Our target is a 2Fe-2S iron-sulfur cluster-binding protein from Aquamicrobium sp. The site is a largely helical, acidic patch, with nonpolar side chains among the charges, and the binder is an antibody Fv.

Target sequence: MATKTITVTDIDSKEYEVELIDGQSLMEVMRDSGLSVLATCGGTCSCATCHVYLDGEWPEHLTVPGGEELDILEGTGQYEPGRSRLSCQIPCAEVEGGRLTVAPD

Starting design: VH: EVKLLESGGGLVQPGGSQKLSCAASGFPISLYRMSWVRQAPGKGLEWIGEINYIRNTVNYTPSLKDKFIISRDNAKNTLYLQMSKVRSEDTALYYCARVKAGAFDYWGQGTTLTVSS VL: DIVMTQAAFSNPVTLGTSASISCRSSKSVSEFLGIRKLYWYLQKPGQSPQLLIYQASNRASGVPDRFSSSGSGTDFTLRISRVEAEDVGVYYCAQREGDLSTFGGGTKLEIK

The predicted pose of the binder on its target:
Amino acid sequence: MATKTITVTDIDSKEYEVELIDGQSLMEVMRDSGLSVLATCGGTCSCATCHVYLDGEWPEHLTVPGGEELDILEGTGQYEPGRSRLSCQIPCAEVEGGRLTVAPD
Amino acid sequence: EVKLLESGGGLVQPGGSQKLSCAASGFPISLYRMSWVRQAPGKGLEWIGEINYIRNTVNYTPSLKDKFIISRDNAKNTLYLQMSKVRSEDTALYYCARVKAGAFDYWGQGTTLTVSS
Amino acid sequence: DIVMTQAAFSNPVTLGTSASISCRSSKSVSEFLGIRKLYWYLQKPGQSPQLLIYQASNRASGVPDRFSSSGSGTDFTLRISRVEAEDVGVYYCAQREGDLSTFGGGTKLEIK
């Protein structure tokens, strides 16, 4: 059994190790670990609140937001091409490890 | 200051080809999606297509796909629209536009293509 | 293919009163993570289009708060309170589905 983790820098600038859970998104595992991402993306909160920066090397397919996600990211004012993703759009099952930073509001 | 300047219009014979240019300044086109939009005389806006800076993926209005090729040169900060087999219905003012958050937030003044009858 | 329908003309308005411009789509406008992909543009006489409203409810930079948009699904309305002479022009709605955009036919705002 392979336990996979990611390293997350939260808004407090501290690093946390978060276990990846197949069937969940990166947002869900980070939120459930108490980090500064919000779970609500359906009409009550901005999905920009799950905005993260992928740090270091990631597989190329994980760094490329789809066009609809890109529309949201570009509206945040915090978007960084090649690094920015909405963590709710990244399934844990596709991730083997890595580092990311929660984007400020 | 963001500016877009289209060029390359003019008179073209039916069946001919033409390449339009859009020179961008004040921002790098390598970091933005860019669109072409046209407006026939006395008519509304018609979206032609859009190039994404990620992997240079291009999407077109389906009925126009075989007529147009969108490309760019990041070193010259310039967007292009190549058209072929032009017809009188292609007579229009051609705009380029920058895309941000899915919106066309900056537009050029347009360049006029006239297809002789 | 989605069709965006607008009346070609608004009812003429008196300066200082309100105007409403309707936009109807042939199917529900795309919504992604709560963000509706509907946009409004103004083309003043002799000018290039300019962005007014993006993602259904956000005013573009420099657009006065007398411009607002409402609606969901297939029916959207741009409202202009206290119409000014500079508001004359053609108003286009547009939708975005994935990376494909479609404009409405445009509605000309006329002043009495």
């Amino acid at each position: 059994m392979a336990t996979k983790t990611i390293t997350v820098t939260d808004i407090d600038s501290k690093e946390y190790e978060v276990e990846l859970i197949d069937g969940q998104s990166l947002m869900e595992v980070m939120r459930d670990s108490g980090l500064s991402v919000l779970a609500t993306c359906g009409g009550t909160c901005s999905c920009a609140t799950c905005h993260v920066y992928l740090d270091g090397e990631w597989p190329e397919h994980l760094t490329v937001p789809g066009g609809e996600e890109l529309d949201i990211l570009e509206g945040t004012g915090q978007y960084e091409p090649g690094r920015s993703r909405l963590s709710c759009q990244i399934p844990c099952a596709e991730v083997e490890g890595g580092r990311l930073t929660v984007a400020p509001d | 200051e963001v500016k877009l300047l289209e060029s390359g219009g003019g008179l073209v014979q039916p069946g001919g080809s033409q390449k339009l240019s859009c020179a961008a300044s004040g921002f790098p086109i390598s970091l933005y999606r860019m669109s072409w939009v046209r407006q026939a005389p006395g008519k509304g806006l018609e979206w032609i297509g859009e190039i994404n800076y990620i992997r240079n993926t291009v999407n077109y209005t389906p009925s126009l796909k075989d007529k147009f090729i969108i490309s760019r040169d990041n070193a010259k900060n310039t967007l292009y629209l190549q058209m072929s087999k032009v017809r009188s219905e292609d007579t229009a003012l051609y705009y380029c536009a920058r895309v941000k958050a899915g919106a066309f937030d900056y537009w050029g003044q347009g360049t006029t293509l006239t297809v002789s009858s | 293919d989605i069709v965006m329908t607008q009346a070609a003309f608004s009812n003429p308005v008196t300066l200082g009163t309100s105007a409403s411009i309707s936009c109807r789509s042939s199917k529900s406008v795309s919504e992604f993570l709560g963000i509706r992909k509907l946009y409004w543009y103004l083309q003043k006489p002799g000018q290039s289009p300019q962005l007014l409203i993006y993602q259904a409810s956000n005013r573009a930079s420099g657009v006065p708060d007398r411009f607002s948009s409402s609606g969901s699904g297939t029916d959207f309305t741009l409202r202009i309170s206290r119409v000014e002479a500079e508001d004359v022009g053609v108003y286009y709605c547009a939708q975005r589905e994935g990376d494909l955009s479609t404009f409405g036919g445009g509605t000309k705002l006329e002043i009495k």

Every structure and outcome here is a computed prediction about the interface, and nothing has been measured. Numbering runs sequentially along each chain. Binder residues are marked heavy or light, and unmarked residues belong to the target.

At the outset, heavy R33 forms salt bridges with D71 and E74, and light K37 and light R96 also pair with D71. CDR-H2 lies along E60, V64, L70 and Y79, while CDR-L1 covers I72. Each round is compared with the best design so far, which we'll call the reference.

We begin with light R96→P, in CDR-L3. The predicted grip on the target loosens. Arginine makes a salt bridge with D71, whereas the uncharged proline hardly reaches it, and hydrogen bonds from light Q55 and light G98 disappear too. Both lost charge and a constrained backbone could be responsible.

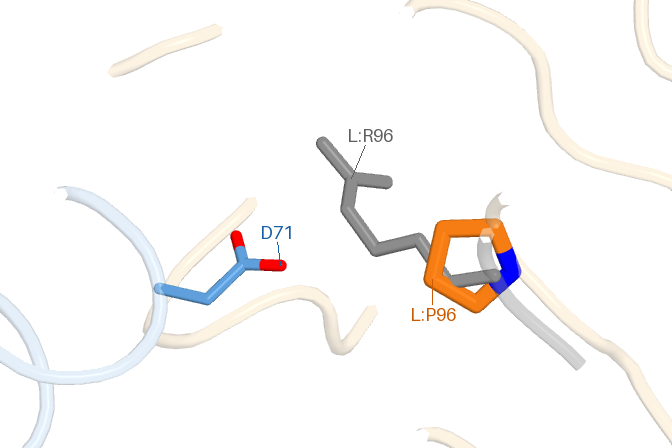
Light R96→P beside D71, with the old side chain gray, the new one orange and target residues blue. These views use one predicted model apiece and draw its polar contacts as dashes; the text follows the consensus of the predictions, so the two can differ.

At the same position, light R96→K is expected to leave the complex about as strong as before. Lysine keeps the D71 salt bridge, although light G98 loses its hydrogen bond to E68. Either positive side chain seems to serve, and the reference keeps its arginine.

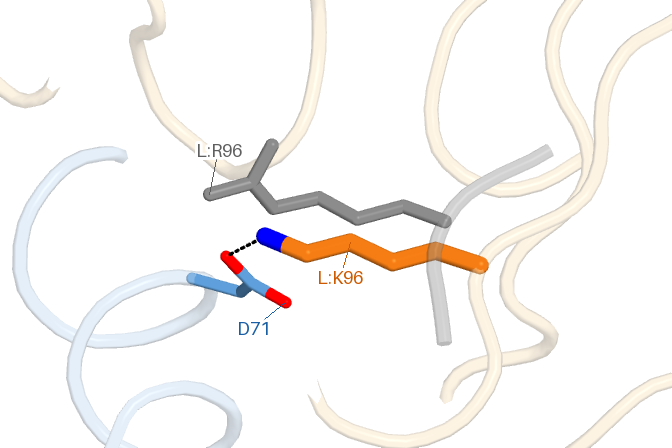
Light R96→K beside D71.

Suppose the binder acquires light L33→Y in CDR-L1 and light Q55→R in CDR-L2. The complex is predicted to be much less stable. In the reference, the leucine rests against C47 and I72, and the glutamine hydrogen-bonds to the D71 backbone. The variant has no reliable placement, so crowding by the larger side chains is only a guess.

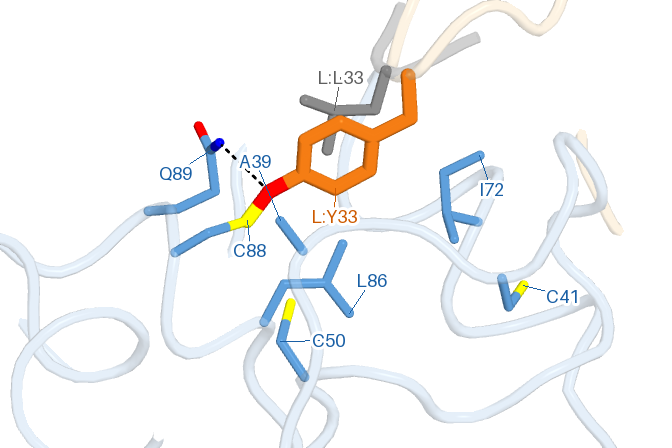
Light L33→Y among target residues including C41, I72 and C88.

Next come heavy Y53→F and R55→V in CDR-H2, with light L33→G and R96→M. The modelled grip loosens sharply, and the binding position is uncertain. These swaps remove the hydroxyl that bonds to Y79, the charges facing E60 and D71, and a side chain covering I72. We can't tell which loss matters most.

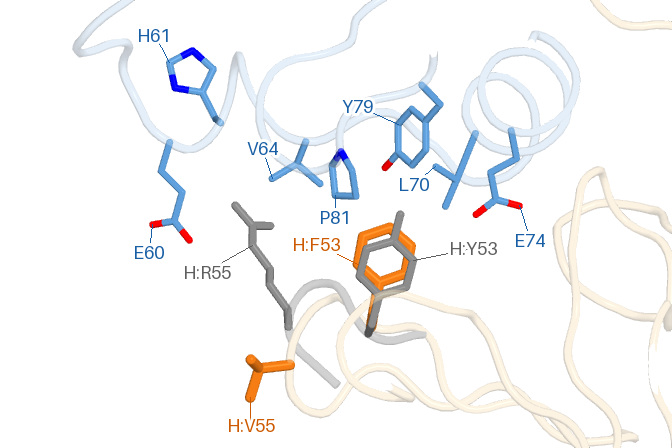
Heavy Y53→F and R55→V laid onto the earlier design's pose, near E60, V64, L70 and Y79.

Now take heavy L31→V in CDR-H1 and G102→R in CDR-H3, plus light L33→K and D99→G in CDR-L3. We expect a far weaker complex, again without a dependable structure. In the reference, heavy L31 touches P81, heavy G102 bonds to D71 through its backbone, and light D99 grazes G67. Adding positive charge is apparently not enough, even against an acidic patch.

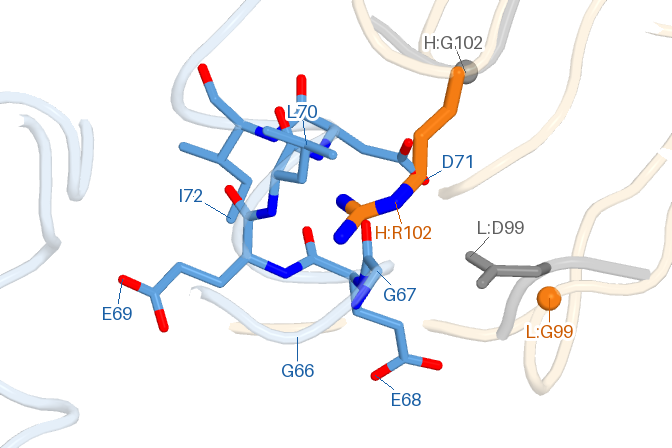
Heavy G102→R and light D99→G laid onto the earlier design's pose, near G67, E68 and D71.

With light Q55→W alone, the complex should be more stable, by prediction. Glutamine's hydrogen bond to the D71 backbone gives way to a ring lying against I72 and G75, while light I35 takes over the C47 contact from light L33. Covering that nonpolar surface plausibly outweighs the lost bond. This becomes the reference.

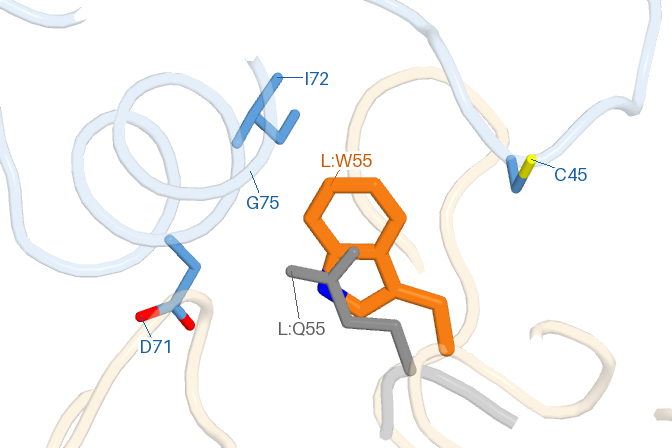
Light Q55→W near D71, I72 and G75.

The following round tries light F32→L in CDR-L1. The computed grip neither tightens nor loosens appreciably. Leucine gives up E69 but still touches E68, I72 and Q89, and light K37 gains a salt bridge to E68. An aromatic ring seems dispensable here, though the reference retains it.

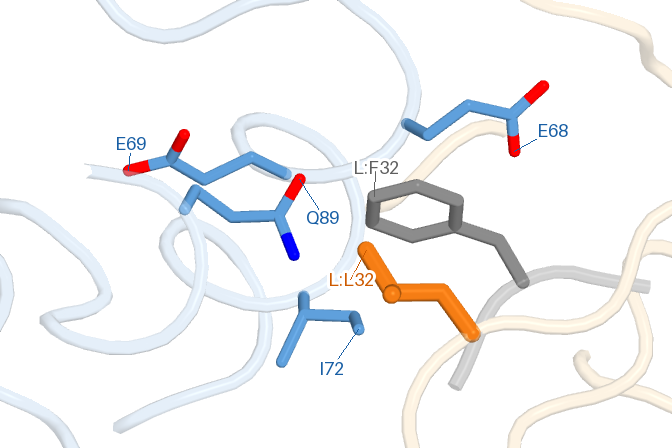
Light F32→L near E68, E69, I72 and Q89.

Pairing heavy Y53→E with light K37→I, in CDR-L1, is expected to weaken the complex. Glutamate still hydrogen-bonds to Y79, but it loses tyrosine's contact with L70 and puts a negative charge beside E74. Isoleucine, meanwhile, gives up the salt bridge to D71. Both changes look poorly suited to an acidic surface.

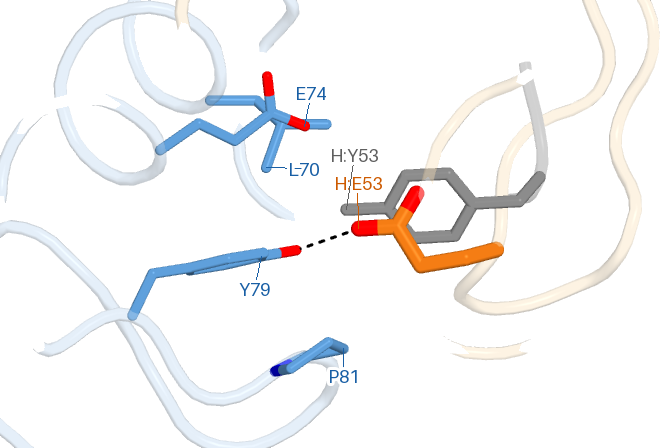
Heavy Y53→E near L70, E74, Y79 and P81.

If the binder takes heavy K100→F in CDR-H3 and light K37→R, the predicted complex is more stable. Phenylalanine settles against E74, which lysine only brushed. Arginine's broad charged end bridges both E68 and D71, where lysine paired with D71 alone, though light R96 loses its own D71 bridge. Either swap could supply the gain, and both enter the reference.

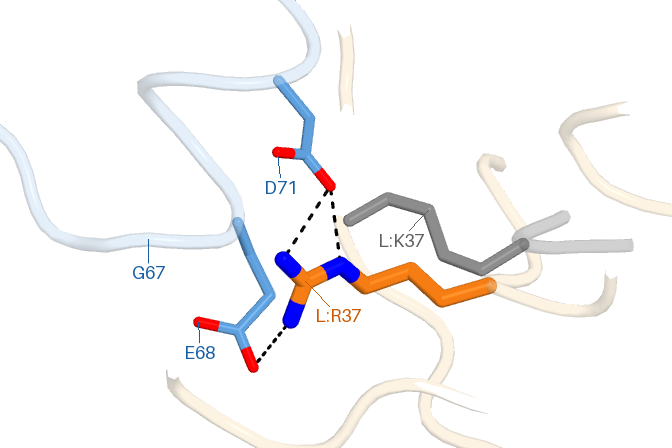
Light K37→R near G67, E68 and D71.

We move to heavy F100→Y, A101→N and G102→W, all in CDR-H3, with light F32→W. The modelled grip is far looser, and no trustworthy arrangement emerges. Every swap adds bulk. Heavy A101 and heavy G102 hold E74 and D71 through their backbones in the reference, so that close approach may leave little room.

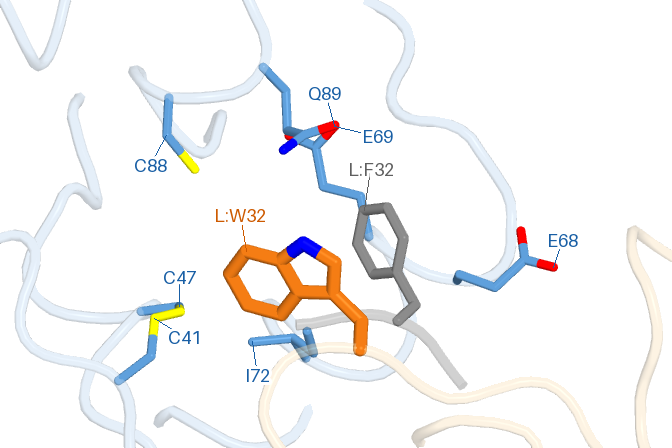
Light F32→W laid onto the earlier design's pose, near E68, E69, I72 and Q89.

Consider heavy G102→A with light F32→I. This pair is expected to weaken the complex greatly. Alanine touches D71 but loses glycine's backbone hydrogen bond. Isoleucine keeps E68 and I72 while letting go of E69 and Q89, and light G98 loses its bond to E68. Small swaps may thus disturb several contacts, though neither is tested alone.

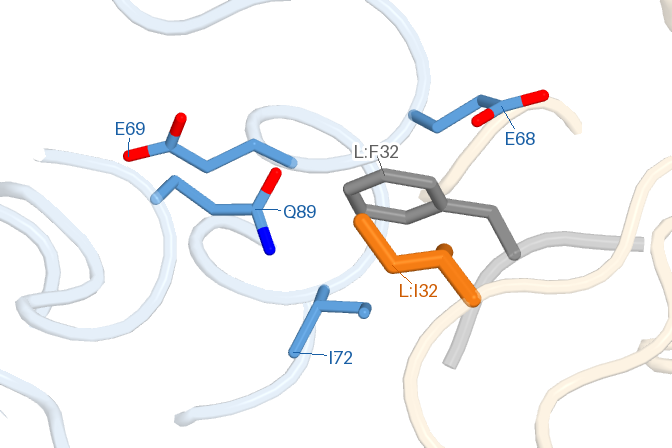
Light F32→I near E68, E69, I72 and Q89.

Give the binder heavy G102→H and light D99→L, and the complex is predicted to be far less stable, with no convincing structure. The aspartate only skims G67 in the reference, so suspicion falls on replacing the glycine that bonds to D71, but that remains an inference.

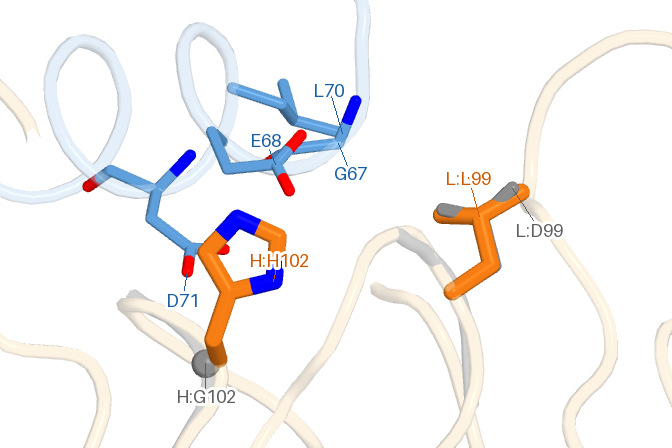
Heavy G102→H and light D99→L laid onto the earlier design's pose, near G67, E68 and D71.

With heavy A101→W and, in CDR-L1, light S30→D, the computed grip loosens drastically. The variant can't be placed with confidence. Tryptophan may crowd the backbone bond that alanine makes to E74, and aspartate may repel E68, to which serine hydrogen-bonds.

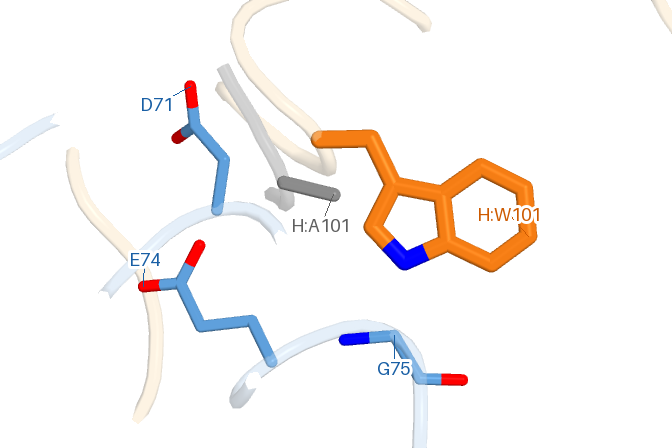
Heavy A101→W near D71, E74 and G75.

Heavy F100→L together with heavy G102→P is expected to weaken the complex. Leucine still lies against E74, as phenylalanine did. Proline touches D71, but it has no backbone NH to donate, and glycine's hydrogen bond is gone. That is a plausible cause, although CDR-H2 also sheds some packing against E60 and V64.

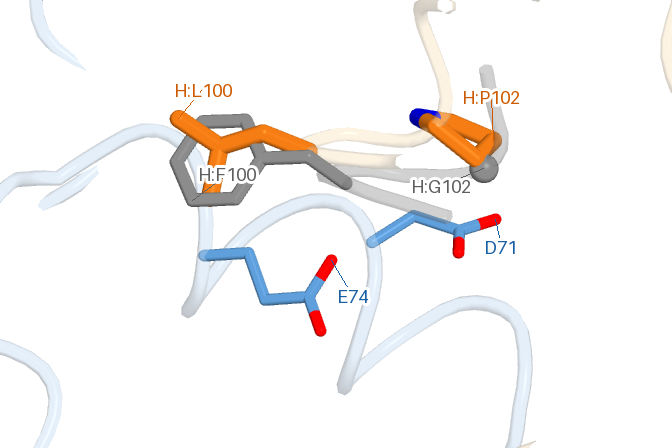
Heavy G102→P and F100→L beside D71 and E74.

Now suppose we make heavy I29→V in CDR-H1 and A103→K in CDR-H3, with light W55→Q and, in CDR-L3, light L100→S. The modelled complex is more stable. The restored glutamine gives up tryptophan's packing on D71 and I72, and none of the new side chains holds a steady contact. Heavy A101 does gain packing against D71, but the contacts don't really explain the result. All these swaps pass into the reference.

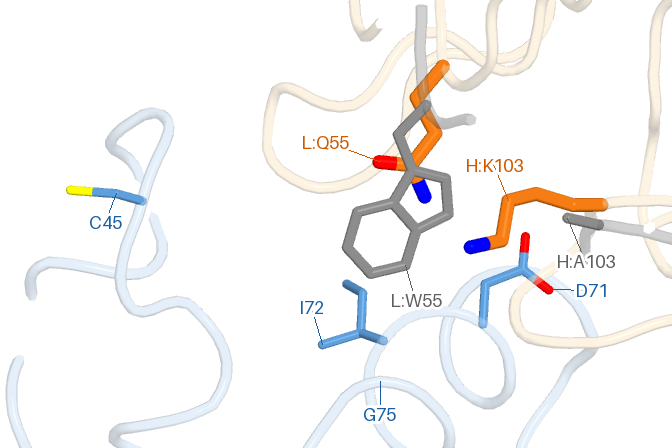
Light W55→Q and heavy A103→K near D71, I72 and G75.

Another round combines heavy R55→D and A101→P with light S30→P and D99→E. The predicted grip loosens. Aspartate loses arginine's salt bridge to E60 and hydrogen bond to T63. The heavy-chain proline touches E74 and G75 without alanine's backbone bond, and the light-chain proline drops serine's bond to E68. Light E99 still only grazes G67. With the bond from heavy G102 to D71 gone too, polar losses probably add up.

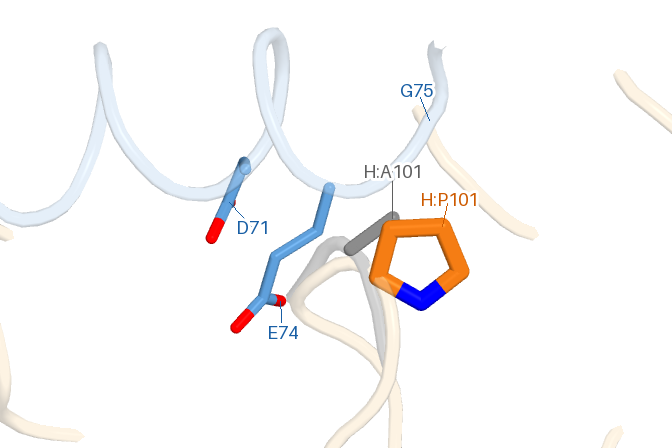
Heavy A101→P near D71, E74 and G75.

Take heavy R55→H and light L33→V, plus light E97→N and G98→R in CDR-L3. We expect a weaker complex. Histidine offers E60 a hydrogen bond in place of a salt bridge and leaves T63 and V64. Valine touches C47 instead of I72. Light N97, like the glutamate, hardly meets E68, while light R98 keeps the backbone bond to E68 and adds packing. That addition seems too little to offset the losses.

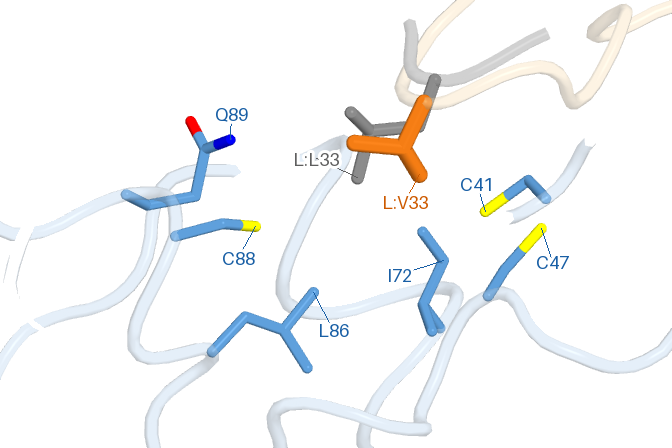
Light L33→V near C41, C47 and I72.

Assuming the binder acquires heavy L31→Y, Y53→N and G102→K, along with light R37→A, the predicted complex is much less stable and has no reliable structure. Heavy L31 is marginal in the reference, but the other swaps remove the ring spanning L70, E74, Y79 and P81, the glycine bonded to D71, and the arginine bridging E68 and D71. Any of these could matter.

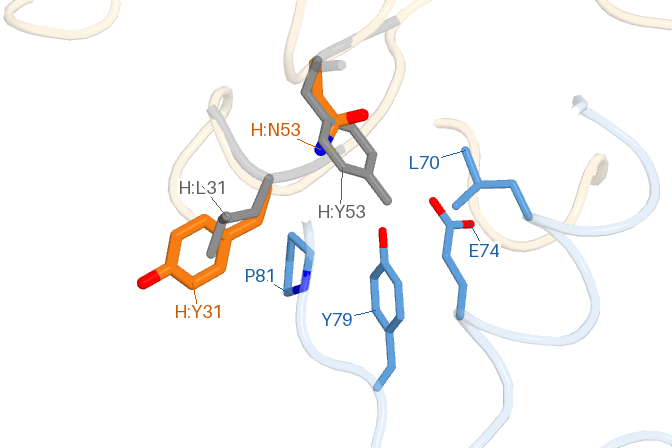
Heavy Y53→N and L31→Y laid onto the earlier design's pose, near L70, E74, Y79 and P81.

The best design overall carries heavy I29→V, K100→F and A103→K, with light K37→R and L100→S, and light position 55 is back to glutamine. Its interface is modelled with confidence, and it is predicted to bind far better than the starting design.

Final design: VH: EVKLLESGGGLVQPGGSQKLSCAASGFPVSLYRMSWVRQAPGKGLEWIGEINYIRNTVNYTPSLKDKFIISRDNAKNTLYLQMSKVRSEDTALYYCARVFAGKFDYWGQGTTLTVSS VL: DIVMTQAAFSNPVTLGTSASISCRSSKSVSEFLGIRRLYWYLQKPGQSPQLLIYQASNRASGVPDRFSSSGSGTDFTLRISRVEAEDVGVYYCAQREGDSSTFGGGTKLEIK

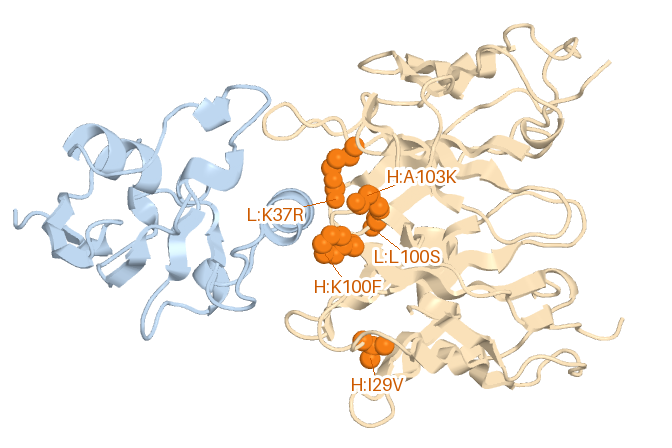
The whole final complex, with the target pale blue, the binder pale orange and side chains that differ from the start as orange spheres.

So what does this target want? The predictions favor positive charges that meet particular carboxylates: heavy R33 at D71 and E74, light R37 at E68 and D71, and heavy R55 at E60. Around them, they favor nonpolar cover, with heavy Y53 and heavy I54 over L70, heavy F100 against E74, and light F32, L33 and I35 over I72. Light position 32 also tolerates leucine, and tryptophan at light position 55 helps in one setting without being essential.

They also favor keeping the hydrogen bonds from light S30 and light G98 to E68, and keeping heavy A101 and heavy G102 small, with their backbones free to bond to E74 and D71. Every variant that replaces either of those heavy-chain residues fares worse, though always alongside other swaps. On this computed evidence, avoid bulk or proline at that tip of CDR-H3, acidic side chains facing the target's carboxylates, and swaps that strip a salt bridge without supplying another.